Client: What is the starting design, and how does it sit on its target?

Consultant: It is a 65-residue minibinder against the molecular chaperone GrpE from Enterocloster, possibly just one domain of it.

The target sequence is: MGSEEKYMRKKRTLTIELCDEDMERLCKKAGSVSMTAGELLENFIADLICGERTNGSDERECADRWFDRCGFAILKDKTFLVWLIGTDMLDDVAWIWEEIQYINRMGIKDQDDQEELDEYWDELKTWFNEYKDAGGEYDELESEMEKVMAWKQEYDRLMEGEGDEEAGPEPDEH

The starting binder is: SYEELKRLYKQLRKKKGELYQTGVAIDRLVAAGEGDSPEAIALRERYPIVAAQIADLRRQIAAAQ

The two are predicted to dock like this:
Amino acid sequence: MGSEEKYMRKKRTLTIELCDEDMERLCKKAGSVSMTAGELLENFIADLICGERTNGSDERECADRWFDRCGFAILKDKTFLVWLIGTDMLDDVAWIWEEIQYINRMGIKDQDDQEELDEYWDELKTWFNEYKDAGGEYDELESEMEKVMAWKQEYDRLMEGEGDEEAGPEPDEH
Amino acid sequence: SYEELKRLYKQLRKKKGELYQTGVAIDRLVAAGEGDSPEAIALRERYPIVAAQIADLRRQIAAAQ
Repeated sequence: MGSEEKYMRKKRTLTIELCDEDMERLCKKAGSVSMTAGELLENFIADLICGERTNGSDERECADRWFDRCGFAILKDKTFLVWLIGTDMLDDVAWIWEEIQYINRMGIKDQDDQEELDEYWDELKTWFNEYKDAGGEYDELESEMEKVMAWKQEYDRLMEGEGDEEAGPEPDEH
Repeated sequence: SYEELKRLYKQLRKKKGELYQTGVAIDRLVAAGEGDSPEAIALRERYPIVAAQIADLRRQIAAAQ
């Protein structure tokens, strides 16, 4: 992927659940600064992830502190998914898992298929053992892989984006 | 081809495993108070070498696609 392509803005669709009162509060908070709810959220996200456009270094620091102080960041579970993200092995392990599923779906036709399947399982188990040695809290490999693949499915959907839609015109600045 | 990409991805996974183990070894030495030992220094020198090999494999994979 070219460097320009990975920085192109794309429309992404996220589903959130809010009660009517909270949705109204979000919209009115955004409106108080002449933004839609979506525009306000984009500004916060930019600060939270230190994206290409942020509202400033102090705003980034505040957003980082908000994240780090939340219970989900302080008391997070040490799952296989978390370990794979932190070690940058998510794509590799997901690929191995998909190869295992493919071989099982097509059926084992000869000794070469069986050896390939065994090799993939051995590799996956080796990495799962590294995760457990690093303090991983869950020791049921297939259950952890279900969580990994569900997360990756949503990740891949979001990374595809809605590609063909142009960004709207930028607002006039005065 | 599919078979060439499988070979390159297998090489990439092996190098990423080496990088991980190098990092773990450094962390263990630091935890033991040996972060300035000759062994820890050698591992810290090796870490970027393995990282560069990973970057090169990623370029080869991109070129093969």

All structures and outcomes here come from computation, not experiment. The binder lays its first helix along an acidic surface dotted with tryptophans. Its Lys6, Lys10, Arg13 and Lys16 form salt bridges with target Glu116, Glu119, Glu123 and the Asp88/Asp92 pair, respectively. Binder Tyr2 and Gln21 hydrogen-bond to Glu99 and Glu130, while Tyr20 rests against Trp83, Thr87 and Glu130. From the second helix, Arg58 reaches target Asp88.

Client: What happens if the binder's Tyr2 goes to Phe, Gln21 to Phe and Arg58 to Thr?

Consultant: Predicted binding is much weaker, and the mutant has no reliable placement. The new side chains cannot reproduce the polar links to target Glu99, Glu130 and Asp88, though any of these losses could be responsible.

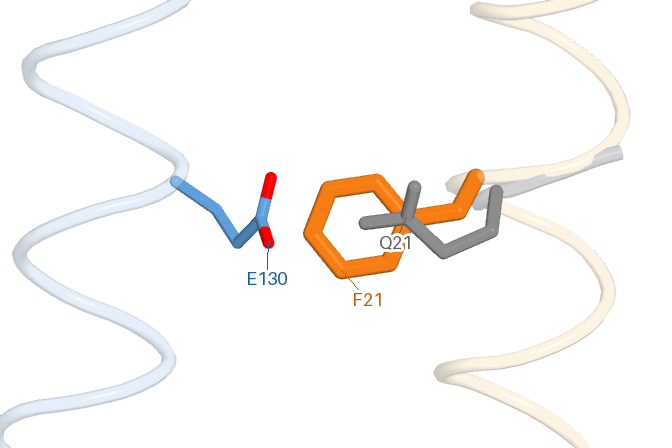
Gln21 to Phe near target Glu130, overlaid on the earlier pose, with the old side chain gray, the new one orange and target residues blue. Here and below, any dashes link polar atoms that lie close in one sampled model; only those that persist from model to model count as bonds in the text.

Client: How about Arg13 to Ile with Lys16 to Arg?

Consultant: That comes out behind in the prediction, with an uncertain pose. Besides pairing with target Glu123, Arg13 lies against Asp92, Trp95 and Ile96. Ile has neither its charge nor its reach, and the bulkier Arg16 may fit poorly beside Asp88 and Asp92.

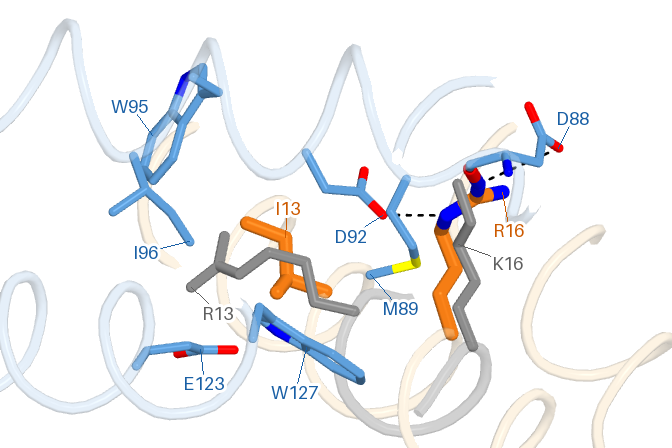
Arg13 to Ile and Lys16 to Arg, with target Asp88, Asp92, Trp95 and Glu123.

Client: And Lys10 to Thr, Arg13 to His and Gln21 to Ser?

Consultant: These are computed to be strongly unfavorable. No dependable complex emerges, but all three side chains get shorter, plausibly falling short of target Glu119, Glu123 and Glu130.

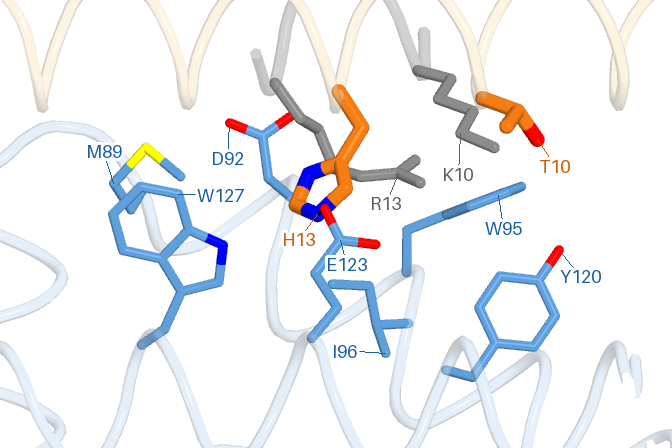
Arg13 to His and Lys10 to Thr, with target Trp95, Tyr120 and Glu123.

Client: What about Lys14 to Gln and Arg46 to Gln?

Consultant: The pair is predicted to be tolerated, without gain. Neither position holds a lasting contact with the target before or after, so the starting design stays.

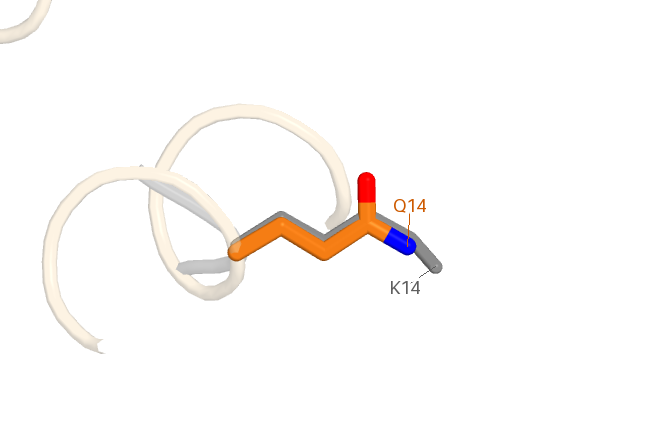
Lys14 to Gln, with no target residue near enough to show.

Client: Suppose Lys10 goes to Arg and Leu12 to Ile?

Consultant: Predicted binding is about the same. Arg10 preserves the salt bridge to target Glu119, and Ile12 only grazes Asp92, as Leu did. Binder Tyr9 gains contact with Trp95, but neither mutation is kept.

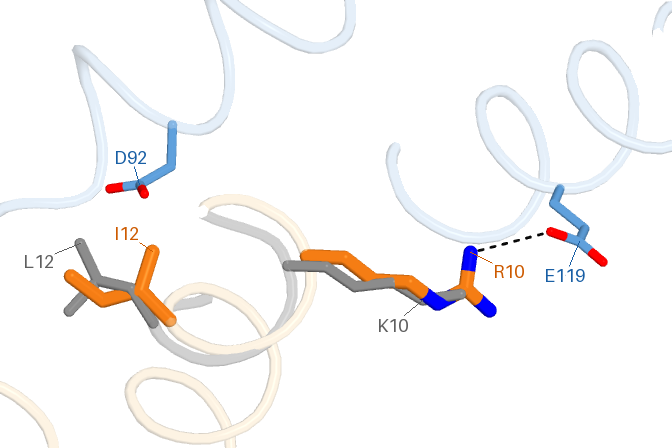
Lys10 to Arg and Leu12 to Ile, with target Glu119 and Asp92.

Client: What do Pro38 to Asp and Arg59 to Glu do?

Consultant: They come out level in the prediction and are dropped. Both sit in the second helix and engage nothing on the target in either form.

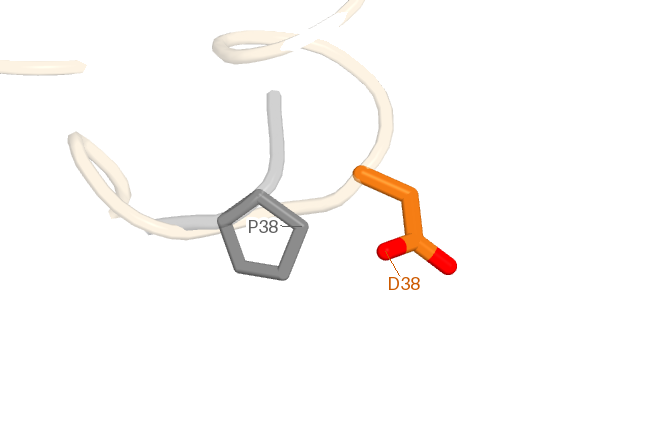
Pro38 to Asp, with no target residue in drawing range.

Client: And Leu12 to Ile with Arg13 to Lys?

Consultant: This is predicted to impair binding severely, leaving the pose unsettled. Since Ile12 is tolerated alongside Arg10, suspicion falls on Lys13. It keeps the charge but lacks arginine's broad, flat end, so charge alone seems insufficient here.

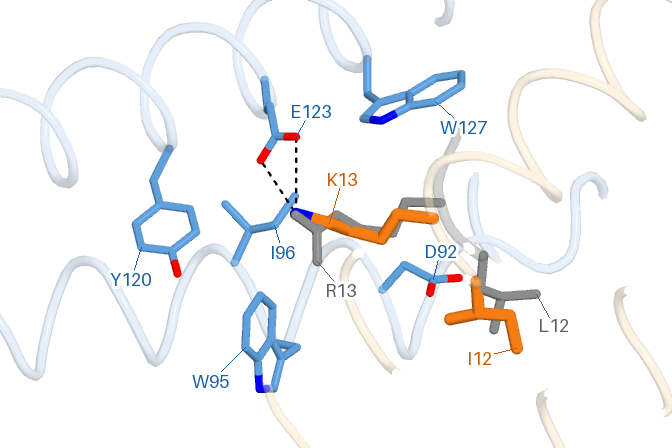
Arg13 to Lys and Leu12 to Ile, with target Asp92, Trp95 and Glu123.

Client: What about Arg13 to Phe with Gly17 to Val?

Consultant: That is predicted to improve binding, and it becomes the best design so far. Phe13 gives up the salt bridge and the Trp95 contact, but still touches target Asp92, Ile96 and Glu123 and adds Met89 and Trp127. Val17 also meets Trp127, where glycine offers nothing. Covering this hydrophobic patch probably drives the gain, with credit shared. Binder Tyr9 and Lys10 pick up Trp95, and Lys10 also pairs with Glu116.

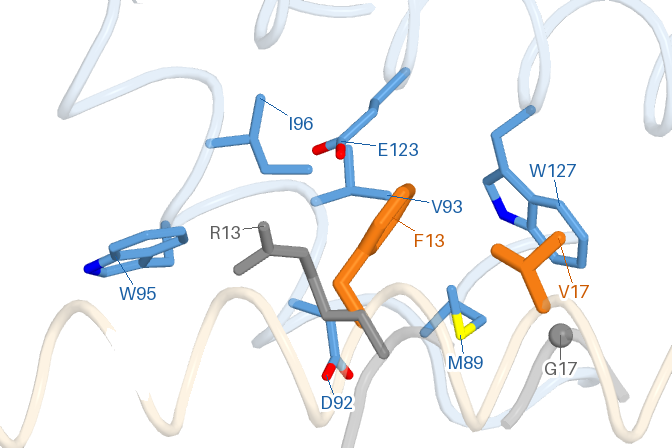
Arg13 to Phe and Gly17 to Val, with target Met89, Ile96, Glu123 and Trp127.

Client: From there, how do Tyr2 to Lys and Lys14 to Met fare?

Consultant: Predicted binding is weaker. Tyr2 loses its hydrogen bond to target Glu99, and Lys14, which in this background bridges Glu119 and Glu123, loses both partners. Neither replacement engages the target.

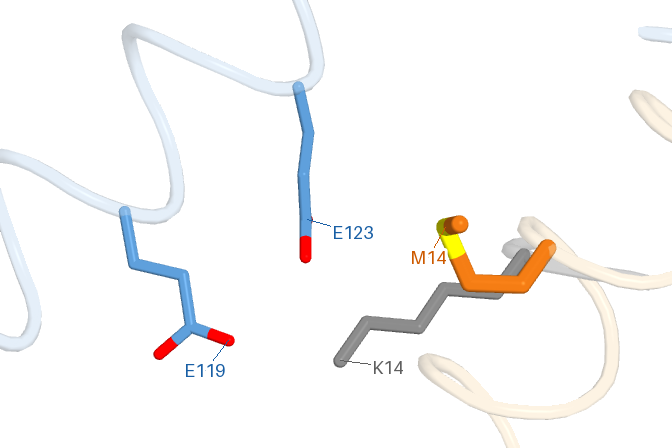
Lys14 to Met, with target Glu119 and Glu123.

Client: And Tyr9 to Val, Phe13 to Leu and Lys16 to Arg?

Consultant: The set is predicted to be very damaging, with no trustworthy pose. It removes the rings that lie against target Trp95 and Trp127, which smaller side chains may not cover. Arg16 could also contribute.

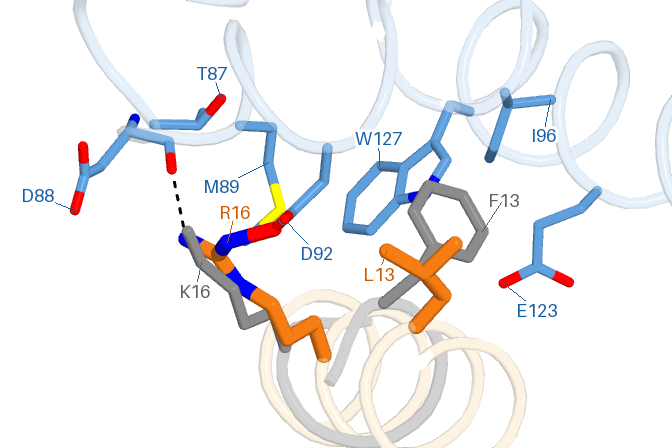
Phe13 to Leu and Lys16 to Arg, with target Asp88, Met89, Asp92 and Trp127.

Client: What if Phe13 returns to Arg, with Lys14 to His and Val17 to Leu?

Consultant: The mutant comes out even in the prediction, so it is not adopted. Arg13 regains its salt bridge to target Glu123, and Leu17 spreads across Thr126, Trp127 and Glu130. That may offset the lost Lys14 salt bridges and the lost contacts of binder Tyr2 and Tyr9.

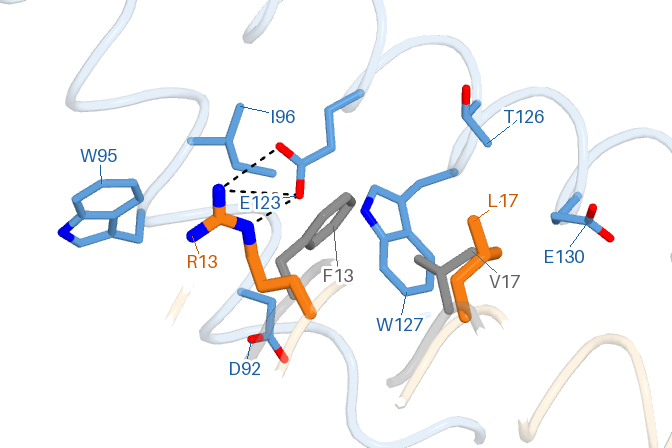
Phe13 to Arg and Val17 to Leu, with target Glu123, Thr126, Trp127 and Glu130.

Client: How about Val17 to Ile and Tyr20 to Phe?

Consultant: These are computed to be highly unfavorable. Ile17 still touches target Trp127, and Phe20 keeps Trp83 and Trp127, but it loses Glu130, while binder Phe13 slips off Trp127. The missing hydroxyl may matter, or Ile may crowd its neighbor; these modest shifts do not fully explain the drop.

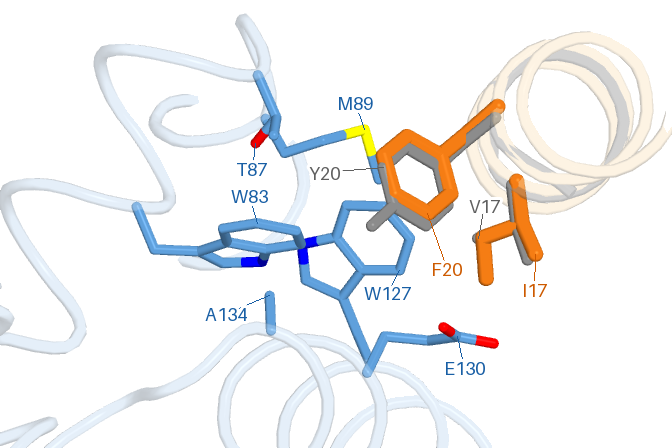
Tyr20 to Phe and Val17 to Ile, with target Trp83, Trp127 and Glu130.

Client: And Lys16 to Arg with Tyr20 to Ile?

Consultant: Predicted binding is far weaker, and the binder's position is unresolved. Ile probably cannot span target Trp83, Trp127 and Glu130 as tyrosine does. Arg16 again accompanies a loss, though never on its own.

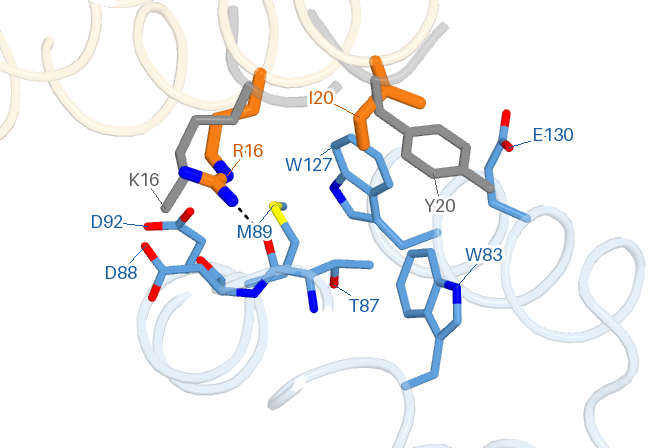
Lys16 to Arg and Tyr20 to Ile, with target Trp83, Asp88, Asp92 and Trp127.

Client: What about Lys14 to Gln, Lys16 to Asn and Val17 to Leu?

Consultant: This comes out ahead in the prediction and is now the best design so far. Asn16 trades the salt bridges with target Asp88 and Asp92 for a hydrogen bond to Asp92, keeps Met89 and adds Trp127. Leu17 stays on Trp127, while Gln14 lets go of the target. Binder Phe13 leaves Met89 and gains Thr126. A compact neutral residue may suit this boundary between acidic and hydrophobic surface, but no mutation is isolated.

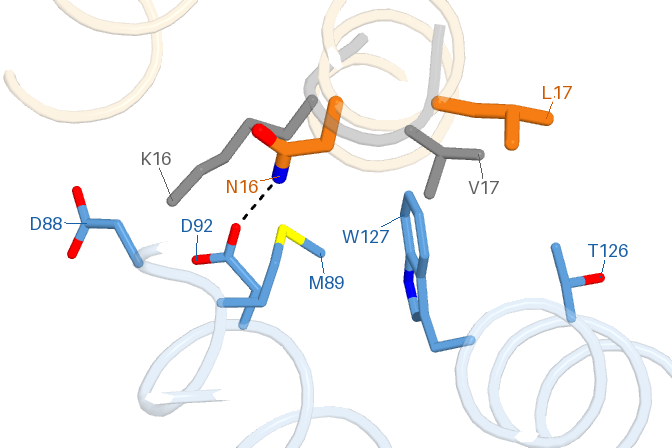
Lys16 to Asn and Val17 to Leu, with target Met89, Asp92 and Trp127.

Client: On that design, what do Tyr9 to Phe and Leu12 to Lys do?

Consultant: They are predicted to impair binding greatly. Phe9 stays on target Trp95 and Lys12 gains a salt bridge to Asp92, but binder Arg58 loses its own bridge to Asp92 and its hydrogen bond to the Asp88 backbone. Lys12 may displace Arg58 by competing for the same acid.

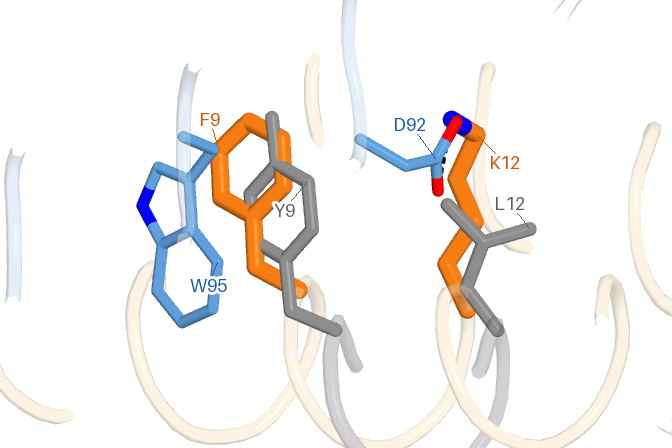
Tyr9 to Phe and Leu12 to Lys, with target Trp95 and Asp92.

Client: And Leu5 to Ile with Arg44 to Met?

Consultant: The pair is predicted to be advantageous, giving a new best design so far. Ile5 settles against target Trp95, which Leu5 does not steadily reach. Position 44 stays clear of the target, so the added hydrophobic contact is the likelier cause, though unproven.

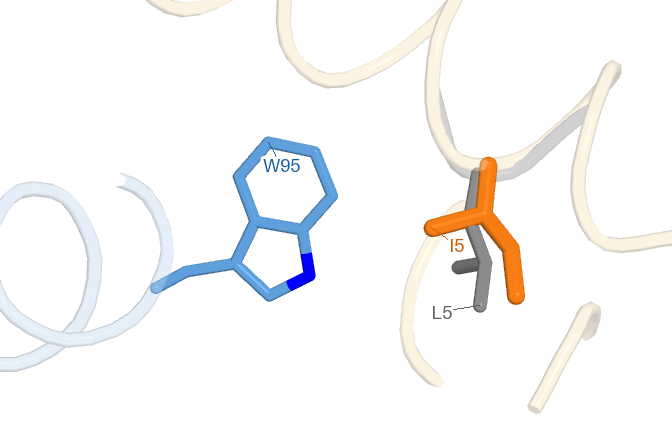
Leu5 to Ile, with target Trp95.

Client: What happens with Tyr2 to Lys, Phe13 to Asn and Tyr20 to Asn?

Consultant: That falls far behind in the prediction. Asn13 and Asn20 hydrogen-bond to target Trp127 and Glu130, respectively, but the contacts with Thr126, Trp83 and Thr87 vanish, and Lys2 leaves Glu99. The new bonds apparently cannot replace the surface the rings cover.

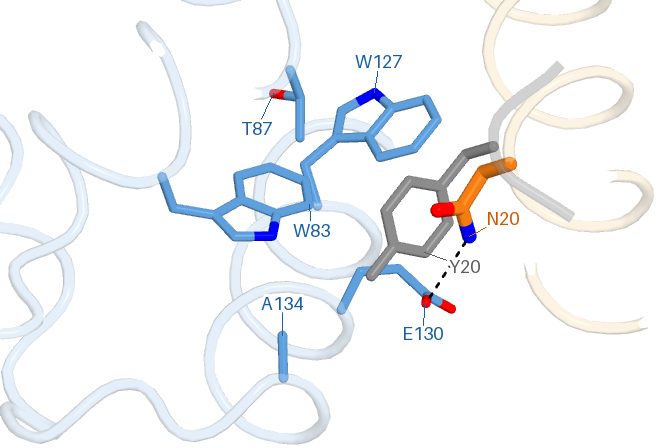
Tyr20 to Asn, with target Trp83, Thr87, Trp127 and Glu130.

Client: And Tyr9 to Pro with Phe13 to Arg?

Consultant: Predicted binding is much weaker, with no clear pose. Arg13 is workable in earlier designs, so proline is the stronger suspect: it removes the ring on target Trp95 and probably distorts the binding helix.

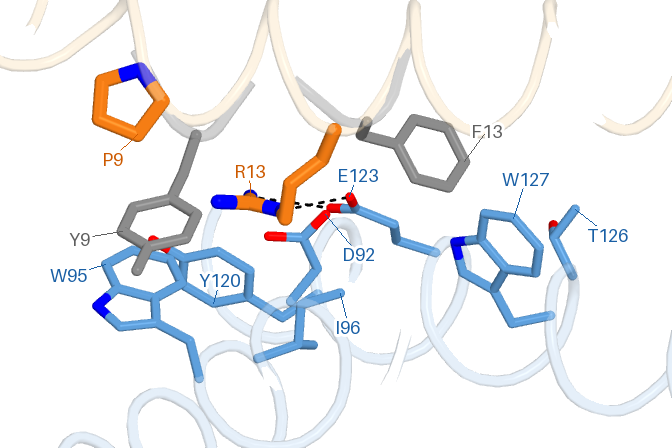
Phe13 to Arg and Tyr9 to Pro, with target Trp95, Glu123 and Trp127.

Client: Which design is best overall?

Consultant: The one carrying Leu5 to Ile, Arg13 to Phe, Lys14 to Gln, Lys16 to Asn, Gly17 to Leu and Arg44 to Met. Its modelled interface is confident, and its predicted binding is far stronger than the starting design's.

Its sequence is: SYEEIKRLYKQLFQKNLELYQTGVAIDRLVAAGEGDSPEAIALMERYPIVAAQIADLRRQIAAAQ

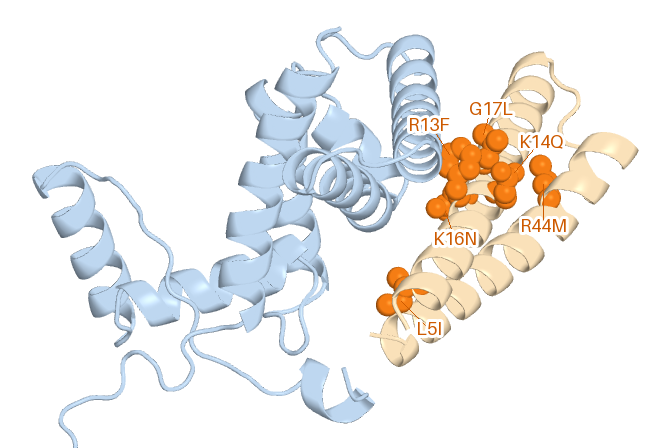
The final complex, with the target pale blue, the binder pale orange and the mutated side chains as orange spheres.

Client: So what does this target want from a binder?

Consultant: The predictions favor an intact helix that covers the target's tryptophans and meets the surrounding acids with polar partners. Binder Ile5, Lys6 and Tyr9 cover Trp95, while Phe13, Asn16, Leu17 and Tyr20 gather around Trp127, with Tyr20 extending to Trp83 and Glu130. Position 13 suits Phe, or Arg in some backgrounds; 17 suits Val or Leu; and 16 suits Asn or Lys. Around the edges, the favored designs keep Tyr2 on target Glu99, Lys6 on Glu116, Lys10 on Glu119 and Arg58 on Asp88 and Asp92.

The predictions disfavor mutants that replace Tyr2 or Tyr20, put Lys or smaller side chains at 13, put Arg at 16, add Lys12 beside Arg58's partner, or insert proline into the binding helix. Each of these comes bundled with other mutations, so they are cautions rather than rules.